Designing a minibinder for a phosphopantetheine attachment site

The target is a phosphopantetheine attachment site from Actinomycetes.

Target sequence: MIDTSTGSTPQPAFDPAPRQPTAESLARWLVQHVAAYTRLSADAIDRTAPLTGYGLDSVAALSLCGDIEDEFDLAVEPTVAWDHPTVEALVAYLLDALGPRPETA

Starting binder sequence: SPDEEIKRELAKLAERLRSFMARGLLDDEFLESLYRELDEGRKEYQGNEEIREMFKDLMDMIKDYRKARRAQ

This is the structural model for those sequences.
């Protein structure tokens, strides 16, 4: 019998919510959240465009930071959307903050 | 319902606002923008007193925090 709770052989196909998000999964997650805050279609969000151009305001910035903290268990400052003002920049920031610094192997 | 979803979102925003305030992460310009934005949002709910009161509670939280910080 194989116990999935011991050692380093988890079932990749049964992964719970991604513990190591990818650039693409983060970008899609962020686009969906920005679209919701701004009441735009996800198709309208250009990942390279400044978020303030979509009407992302202080309420939305606070909401985004809270959603990031909740989803990724990562503390971010409410200025994160100003410091990293595009989806692409936020993805790079989040990958760096979430990436395993030491290899887990 | 849409009204219950908005109440849930406002309650979540209040929790987050308290957290960021407790950590000292919100400067006065951010707080002023937040206050104005909440007031504008409240205007969208002219006929819903419960939701309008939740907006007002958030606005009062900001006002009280700014007043307390200035007294420090």
């Amino acid at each position: 019998m194989i116990d999935t709770s011991t050692g380093s052989t988890p079932q990749p196909a049964f992964d719970p919510a991604p513990r190591q998000p990818t650039a693409e999964s983060l970008a899609r997650w962020l686009v969906q959240h920005v679209a919701a805050y701004t009441r735009l279609s996800a198709d309208a969000i250009d990942r390279t465009a400044p978020l303030t151009g979509y009407g992302l305001d202080s309420v939305a910035a606070l909401s985004l930071c809270g959603d990031i903290e909740d989803e990724f268990d990562l503390a971010v400052e409410p200025t994160v959307a100003w410091d990293h003002p595009t989806v692409e920049a936020l993805v790079a920031y989040l990958l760096d903050a979430l990436g395993p610094r030491p290899e887990t192997a | 319902s849409p009204d219950e979803e908005i109440k849930r979102e406002l309650a979540k925003l209040a929790e987050r606002l308290r957290s960021f305030m407790a950590r000292g992460l919100l400067d006065d310009e951010f707080l002023e923008s937040l206050y104005r934005e909440l007031d504008e949002g409240r205007k969208e709910y002219q006929g819903n007193e419960e939701i309008r009161e939740m907006f007002k509670d958030l606005m009062d939280m900001i006002k009280d925090y700014r007043k307390a910080r200035r007294a420090q």

Every structure and binding effect described here is a computational prediction, not a measurement.

The first variant swaps the binder's phenylalanine 20 to glutamine and arginine 23 to tyrosine, and it scores far below the starting design. In the binder's first helix, Phe20 lies against the target's Leu62, Cys65, Glu69 and Pro78, while Arg23 forms a salt bridge with target Glu69. The variant has no reliable pose, plausibly because it gives up a hydrophobic anchor and a charge pair together.

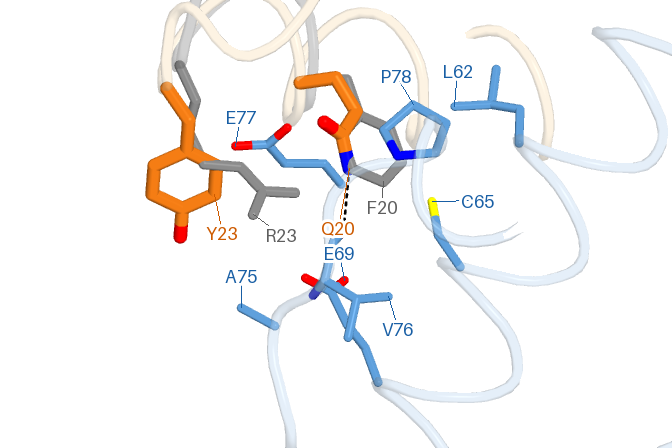
Phenylalanine 20 to glutamine and arginine 23 to tyrosine near target Leu62, Glu69 and Pro78, with old side chains gray, new ones orange and target residues blue. Throughout, dashed lines are the polar contacts of just the one model drawn; the discussion ignores those that don't recur across predictions.

Changing phenylalanine 20 to tyrosine and arginine 23 to methionine brings a large predicted loss. Tyr20 keeps target Leu62 and Pro78 and hydrogen-bonds to the backbone of Val76, but leaves Cys65 and Glu69. Met23 finds no lasting partner. Binder Arg16 picks up Glu69 while losing its backbone hydrogen bonds to Ser63 and Gly66, so the new polar contacts apparently fail to replace the old arrangement.

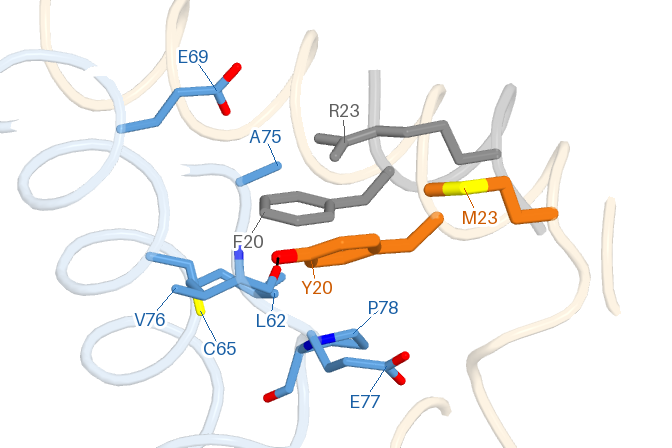
Phenylalanine 20 to tyrosine and arginine 23 to methionine beside target Leu62, Glu69, Val76 and Pro78.

With glutamate 15 to arginine and arginine 16 to threonine, the binder is superior by the score. The compact Thr16 rests on target Leu62 and Gly66, giving up Arg16's salt bridges to Asp67 and Asp70. Binder Lys12 now pairs with Asp67, and binder Phe30 reaches Leu62. Position 15 makes no stable contact either way, though a positive charge may suit the acidic surface nearby. This variant becomes the current lead, carrying both swaps forward.

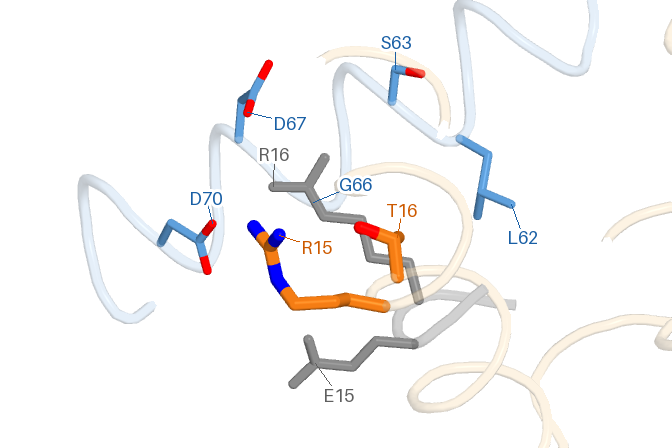
Glutamate 15 to arginine and arginine 16 to threonine near target Leu62, Gly66, Asp67 and Asp70.

Glutamate 9 to tyrosine, paired with arginine 23 to threonine, scores below the current lead. Tyr9 adds packing against target Tyr37, Val59 and Ser63, where Glu9 had none. However, Thr23 cannot replace the salt bridge to target Glu69, and binder Phe20 loses touch with that residue too. The loss around Glu69 seems to outweigh the added surface.

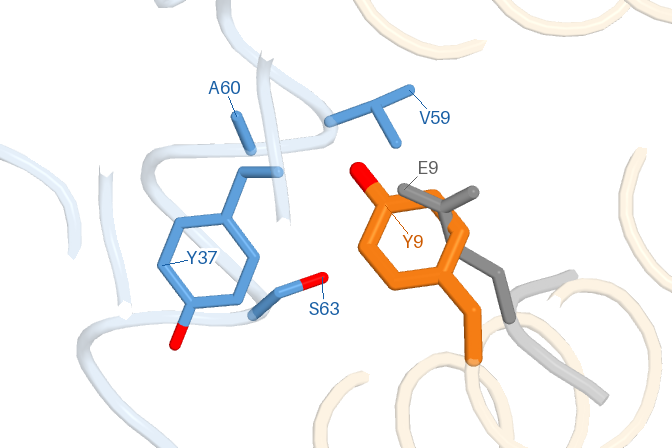
Glutamate 9 to tyrosine beside target Tyr37, Val59 and Ser63.

Swapping phenylalanine 20 to methionine and leucine 34 to valine is predicted to be tolerated, with no clear change. Met20 holds only target Cys65 and Pro78, and Val34, in the second helix, keeps Ser58 and Leu62 but drops Val59. Both remain hydrophobic, and a new salt bridge from binder Arg15 to target Asp70 may offset their smaller reach. The current lead stays.

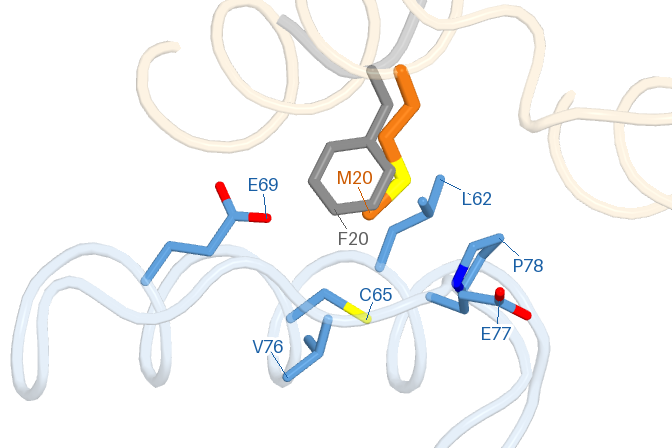
Phenylalanine 20 to methionine among target Leu62, Cys65, Glu69 and Pro78.

After phenylalanine 30 to lysine and leucine 38 to histidine, the binder is far less likely to bind, by the model. In the current lead, Phe30 covers target Ser58, Leu62, Pro78 and Trp82, and Leu38 touches Val59. No dependable pose emerges for the variant. Placing charged or polar groups against this largely nonpolar surface probably costs them water contacts with little in return.

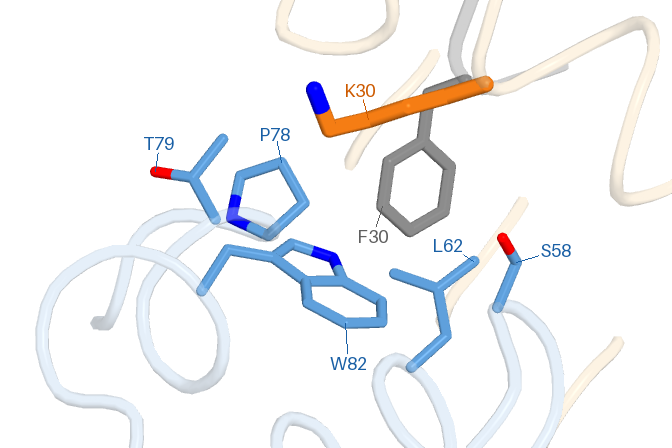
Phenylalanine 30 to lysine near target Ser58, Leu62, Pro78 and Trp82.

Leucine 38 to glutamine with glutamine 46 to alanine is predicted to be very damaging. Gln38 only grazes target Val59, which Leu38 had packed against, while loop position 46 has no regular target contact in either form. The lost leucine is the likelier cause, since an amide is a poor partner for valine's methyl groups.

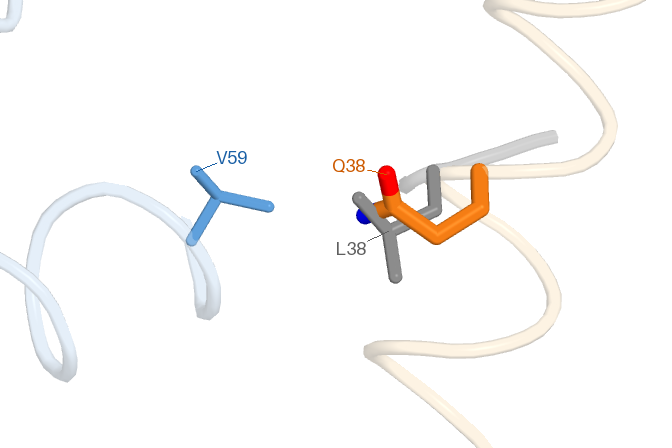
Leucine 38 to glutamine beside target Val59.

The next variant, threonine 16 to histidine plus phenylalanine 20 to lysine, is far inferior by the score. His16 preserves the contacts with target Leu62 and Gly66. Lys20 still touches Leu62 and Pro78 and gains a salt bridge to Glu69, but leaves Cys65. This suggests that a charge pair cannot stand in for a hydrophobic side chain at position 20, although histidine may share the blame.

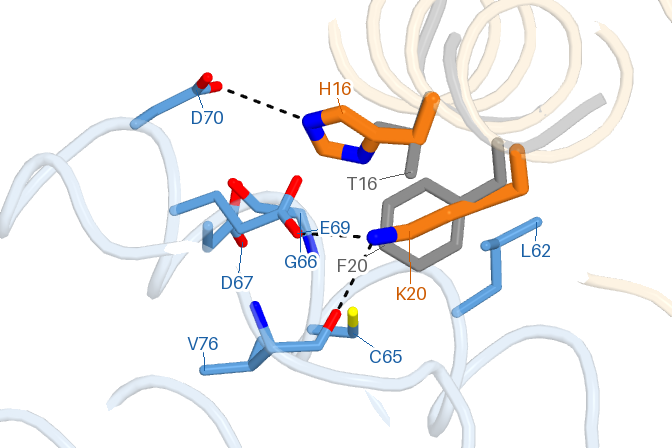
Threonine 16 to histidine and phenylalanine 20 to lysine near target Leu62, Cys65, Gly66 and Glu69.

Threonine 16 to tyrosine together with aspartate 28 to alanine gives a predicted gain. Where Thr16 touched target Leu62 and Gly66, Tyr16 stretches across Ser63, Gly66, Asp67 and Asp70, hydrogen-bonding to both aspartates. Glycine has no side chain, which likely leaves room for a flat ring. Binder Arg15 also pairs with Asp70. Position 28 makes no persistent contact, so tyrosine is the more evident, though unproven, contributor. Both swaps enter the current lead.

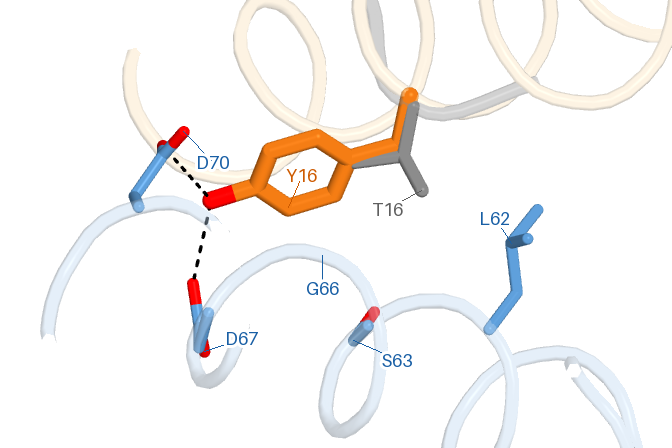
Threonine 16 to tyrosine over target Ser63, Gly66, Asp67 and Asp70.

Isoleucine 6 to leucine and glutamate 53 to lysine leave the score essentially unchanged. Neither position, in the first and third helices respectively, engages the target before or after, which fits the neutral result. Neither swap is kept.

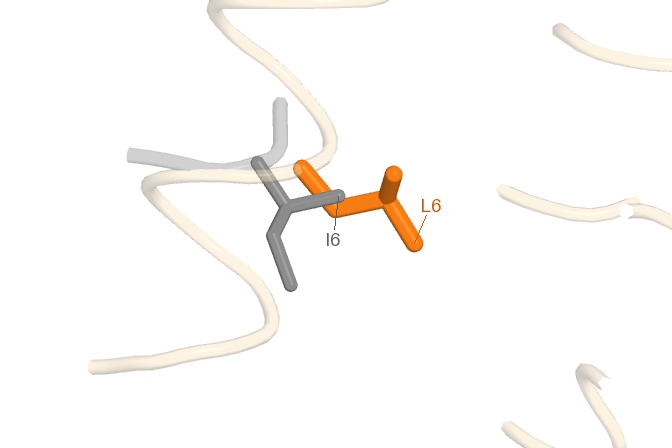
Isoleucine 6 to leucine, with no target residue close enough to draw.

Leucine 17 to methionine with lysine 56 to glutamate scores about level with the current lead. Met17 sits on target Leu62 as Leu17 did, and position 56 stays out of the interface. Binder Glu9 gains a salt bridge to target Arg39, while binder Phe30 loses Trp82. Either hydrophobic side chain seems adequate at 17, and the current lead stands.

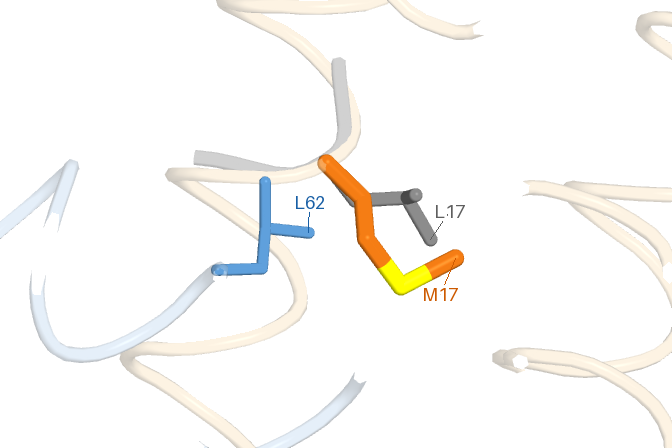
Leucine 17 to methionine against target Leu62.

A large predicted loss follows glutamate 50 to arginine and arginine 66 to alanine. The model cannot place this variant with confidence, yet neither of these third-helix residues holds the target in the current lead. The contacts do not explain the result; an effect on the binder's own fold is one possibility.

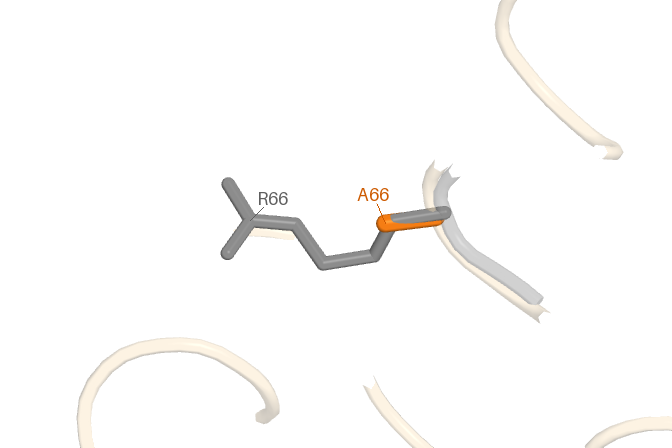
Arginine 66 to alanine, overlaid on the earlier design's pose, with no target residue near enough to draw.

Tyrosine 16 to asparagine and phenylalanine 20 to tyrosine make the binder less likely to bind, by the model. Asn16 merely brushes target Leu62, Ser63 and Gly66, losing the hydrogen bonds to Asp67 and Asp70. Tyr20 stays well packed and hydrogen-bonds to target Glu69 and the Val76 backbone. Asparagine's short reach may be responsible, though tyrosine at 20 has now appeared in two lower-scoring variants.

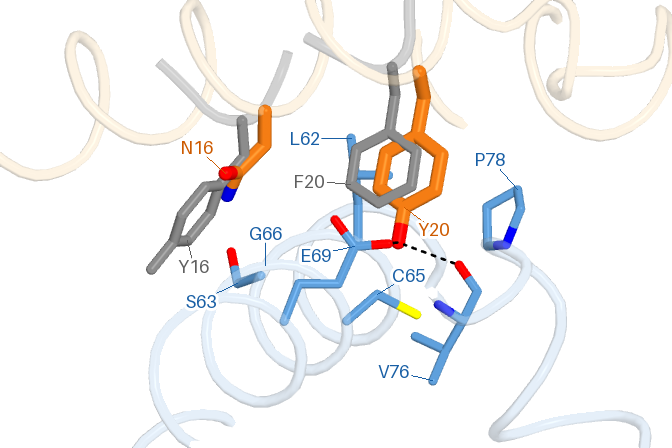
Tyrosine 16 to asparagine and phenylalanine 20 to tyrosine near target Leu62, Gly66, Glu69 and Val76.

The variant with arginine 23 to lysine and phenylalanine 30 to tyrosine scores far below the current lead. It yields no trustworthy pose, so the reasons are uncertain. Lysine keeps the charge but may meet target Glu69 less well than arginine does, and tyrosine may push a hydroxyl into the nonpolar patch around Leu62, Pro78 and Trp82.

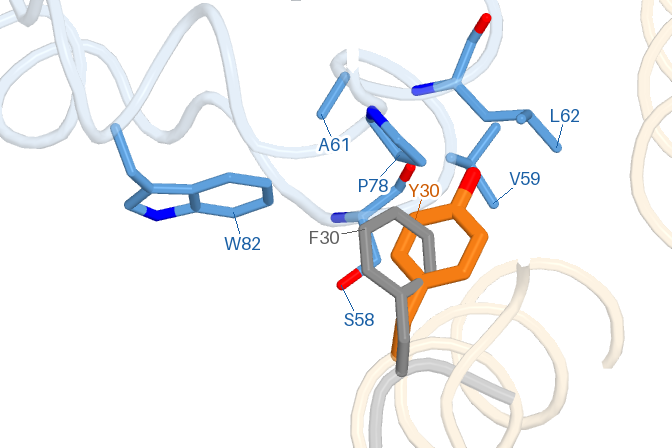
Phenylalanine 30 to tyrosine, overlaid on the earlier design's pose, near target Leu62, Pro78 and Trp82.

Swapping leucine 34 to phenylalanine and glutamate 37 to methionine is predicted to be severely damaging. Leu34 fits against target Ser58, Val59 and Leu62. Glu37, despite the like charge of nearby target Asp57, hydrogen-bonds to the backbone of Ser58 and Val59. The variant's pose is unresolved, but methionine cannot make those bonds, and phenylalanine may be too bulky.

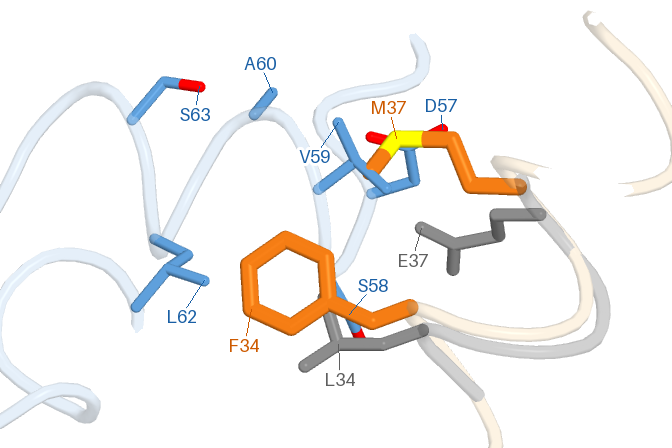
Leucine 34 to phenylalanine and glutamate 37 to methionine, overlaid on the earlier design's pose, near target Asp57, Ser58, Val59 and Leu62.

Leucine 13 to glycine with tyrosine 16 to arginine is far inferior by the score, and again no pose is convincing. Glycine removes Leu13's packing on target Val59 and Leu62 and tends to destabilize helices. Arginine removes Tyr16's ring from above target Gly66, but the starting design docked with arginine there, so suspicion falls more on glycine.

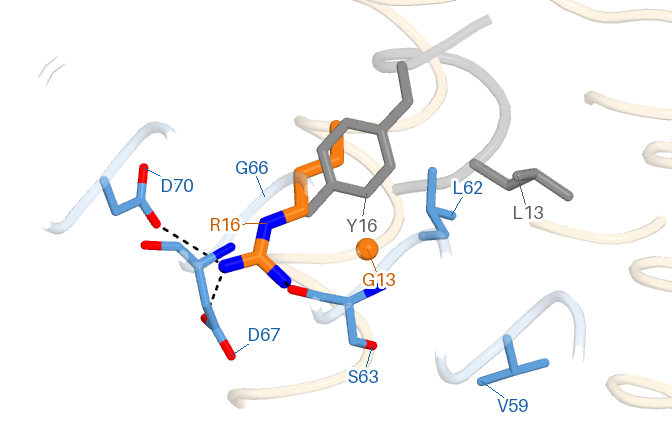
Leucine 13 to glycine and tyrosine 16 to arginine near target Val59, Leu62, Gly66 and Asp67.

Phenylalanine 30 to leucine with lysine 63 to alanine is predicted to be advantageous. Leu30 keeps target Pro78 and Trp82 while releasing Ser58 and Leu62, and binder position 63 has no lasting contact either way. Binder Tyr16 gains a hydrogen bond to the backbone of target Asp67, as binder Leu13 leaves Leu62. A smaller hydrophobic side chain may let the helices settle better, though the two swaps cannot be separated. Both are kept.

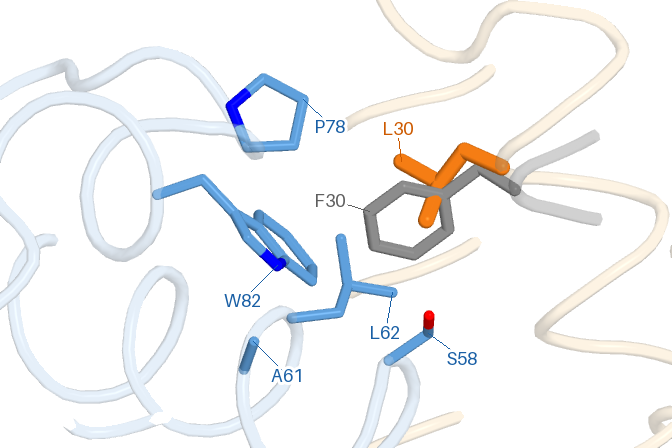
Phenylalanine 30 to leucine near target Ser58, Leu62, Pro78 and Trp82.

This variant is the best overall, scoring far above the start with a confidently predicted interface. It differs from the start by Arg15, Tyr16, Ala28, Leu30 and Ala63.

Final binder sequence: SPDEEIKRELAKLARYLRSFMARGLLDAELLESLYRELDEGRKEYQGNEEIREMFKDLMDMIADYRKARRAQ

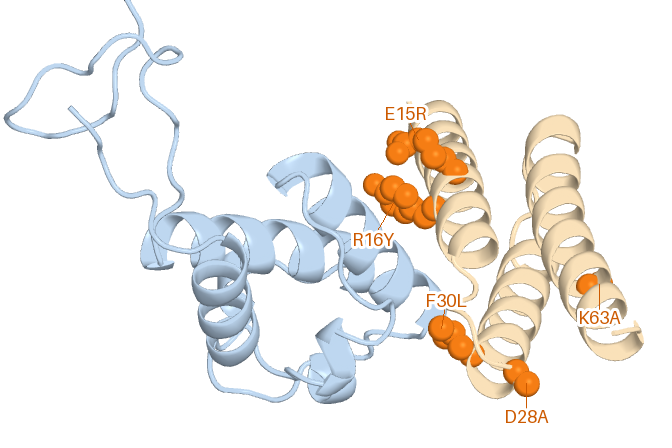
The whole final complex, with the target pale blue, the binder pale orange and side chains that differ from the start as orange spheres.

The predictions favor a binder that covers the target's Val59, Leu62, Pro78 and Trp82 with hydrophobic side chains: leucine or methionine at 17, phenylalanine or perhaps methionine at 20, leucine or valine at 34, and leucines at 25, 26, 30 and 38. Along the target's acidic edge, they favor Tyr16 lying over Gly66 and bonding to the aspartates, with Lys12, Arg15 and Arg23 pairing with Asp67, Asp70 and Glu69 respectively. Binder Glu37 supplies hydrogen bonds to target Ser58 and Val59.

The predictions disfavor polar or charged side chains at binder positions 20, 30 and 38, extra bulk at 34, glycine at 13, and replacing Arg23 or Glu37. They also caution against changing Glu50 and Arg66 together, despite their lack of target contacts. Because every swap came with a partner, each single-position preference remains an inference.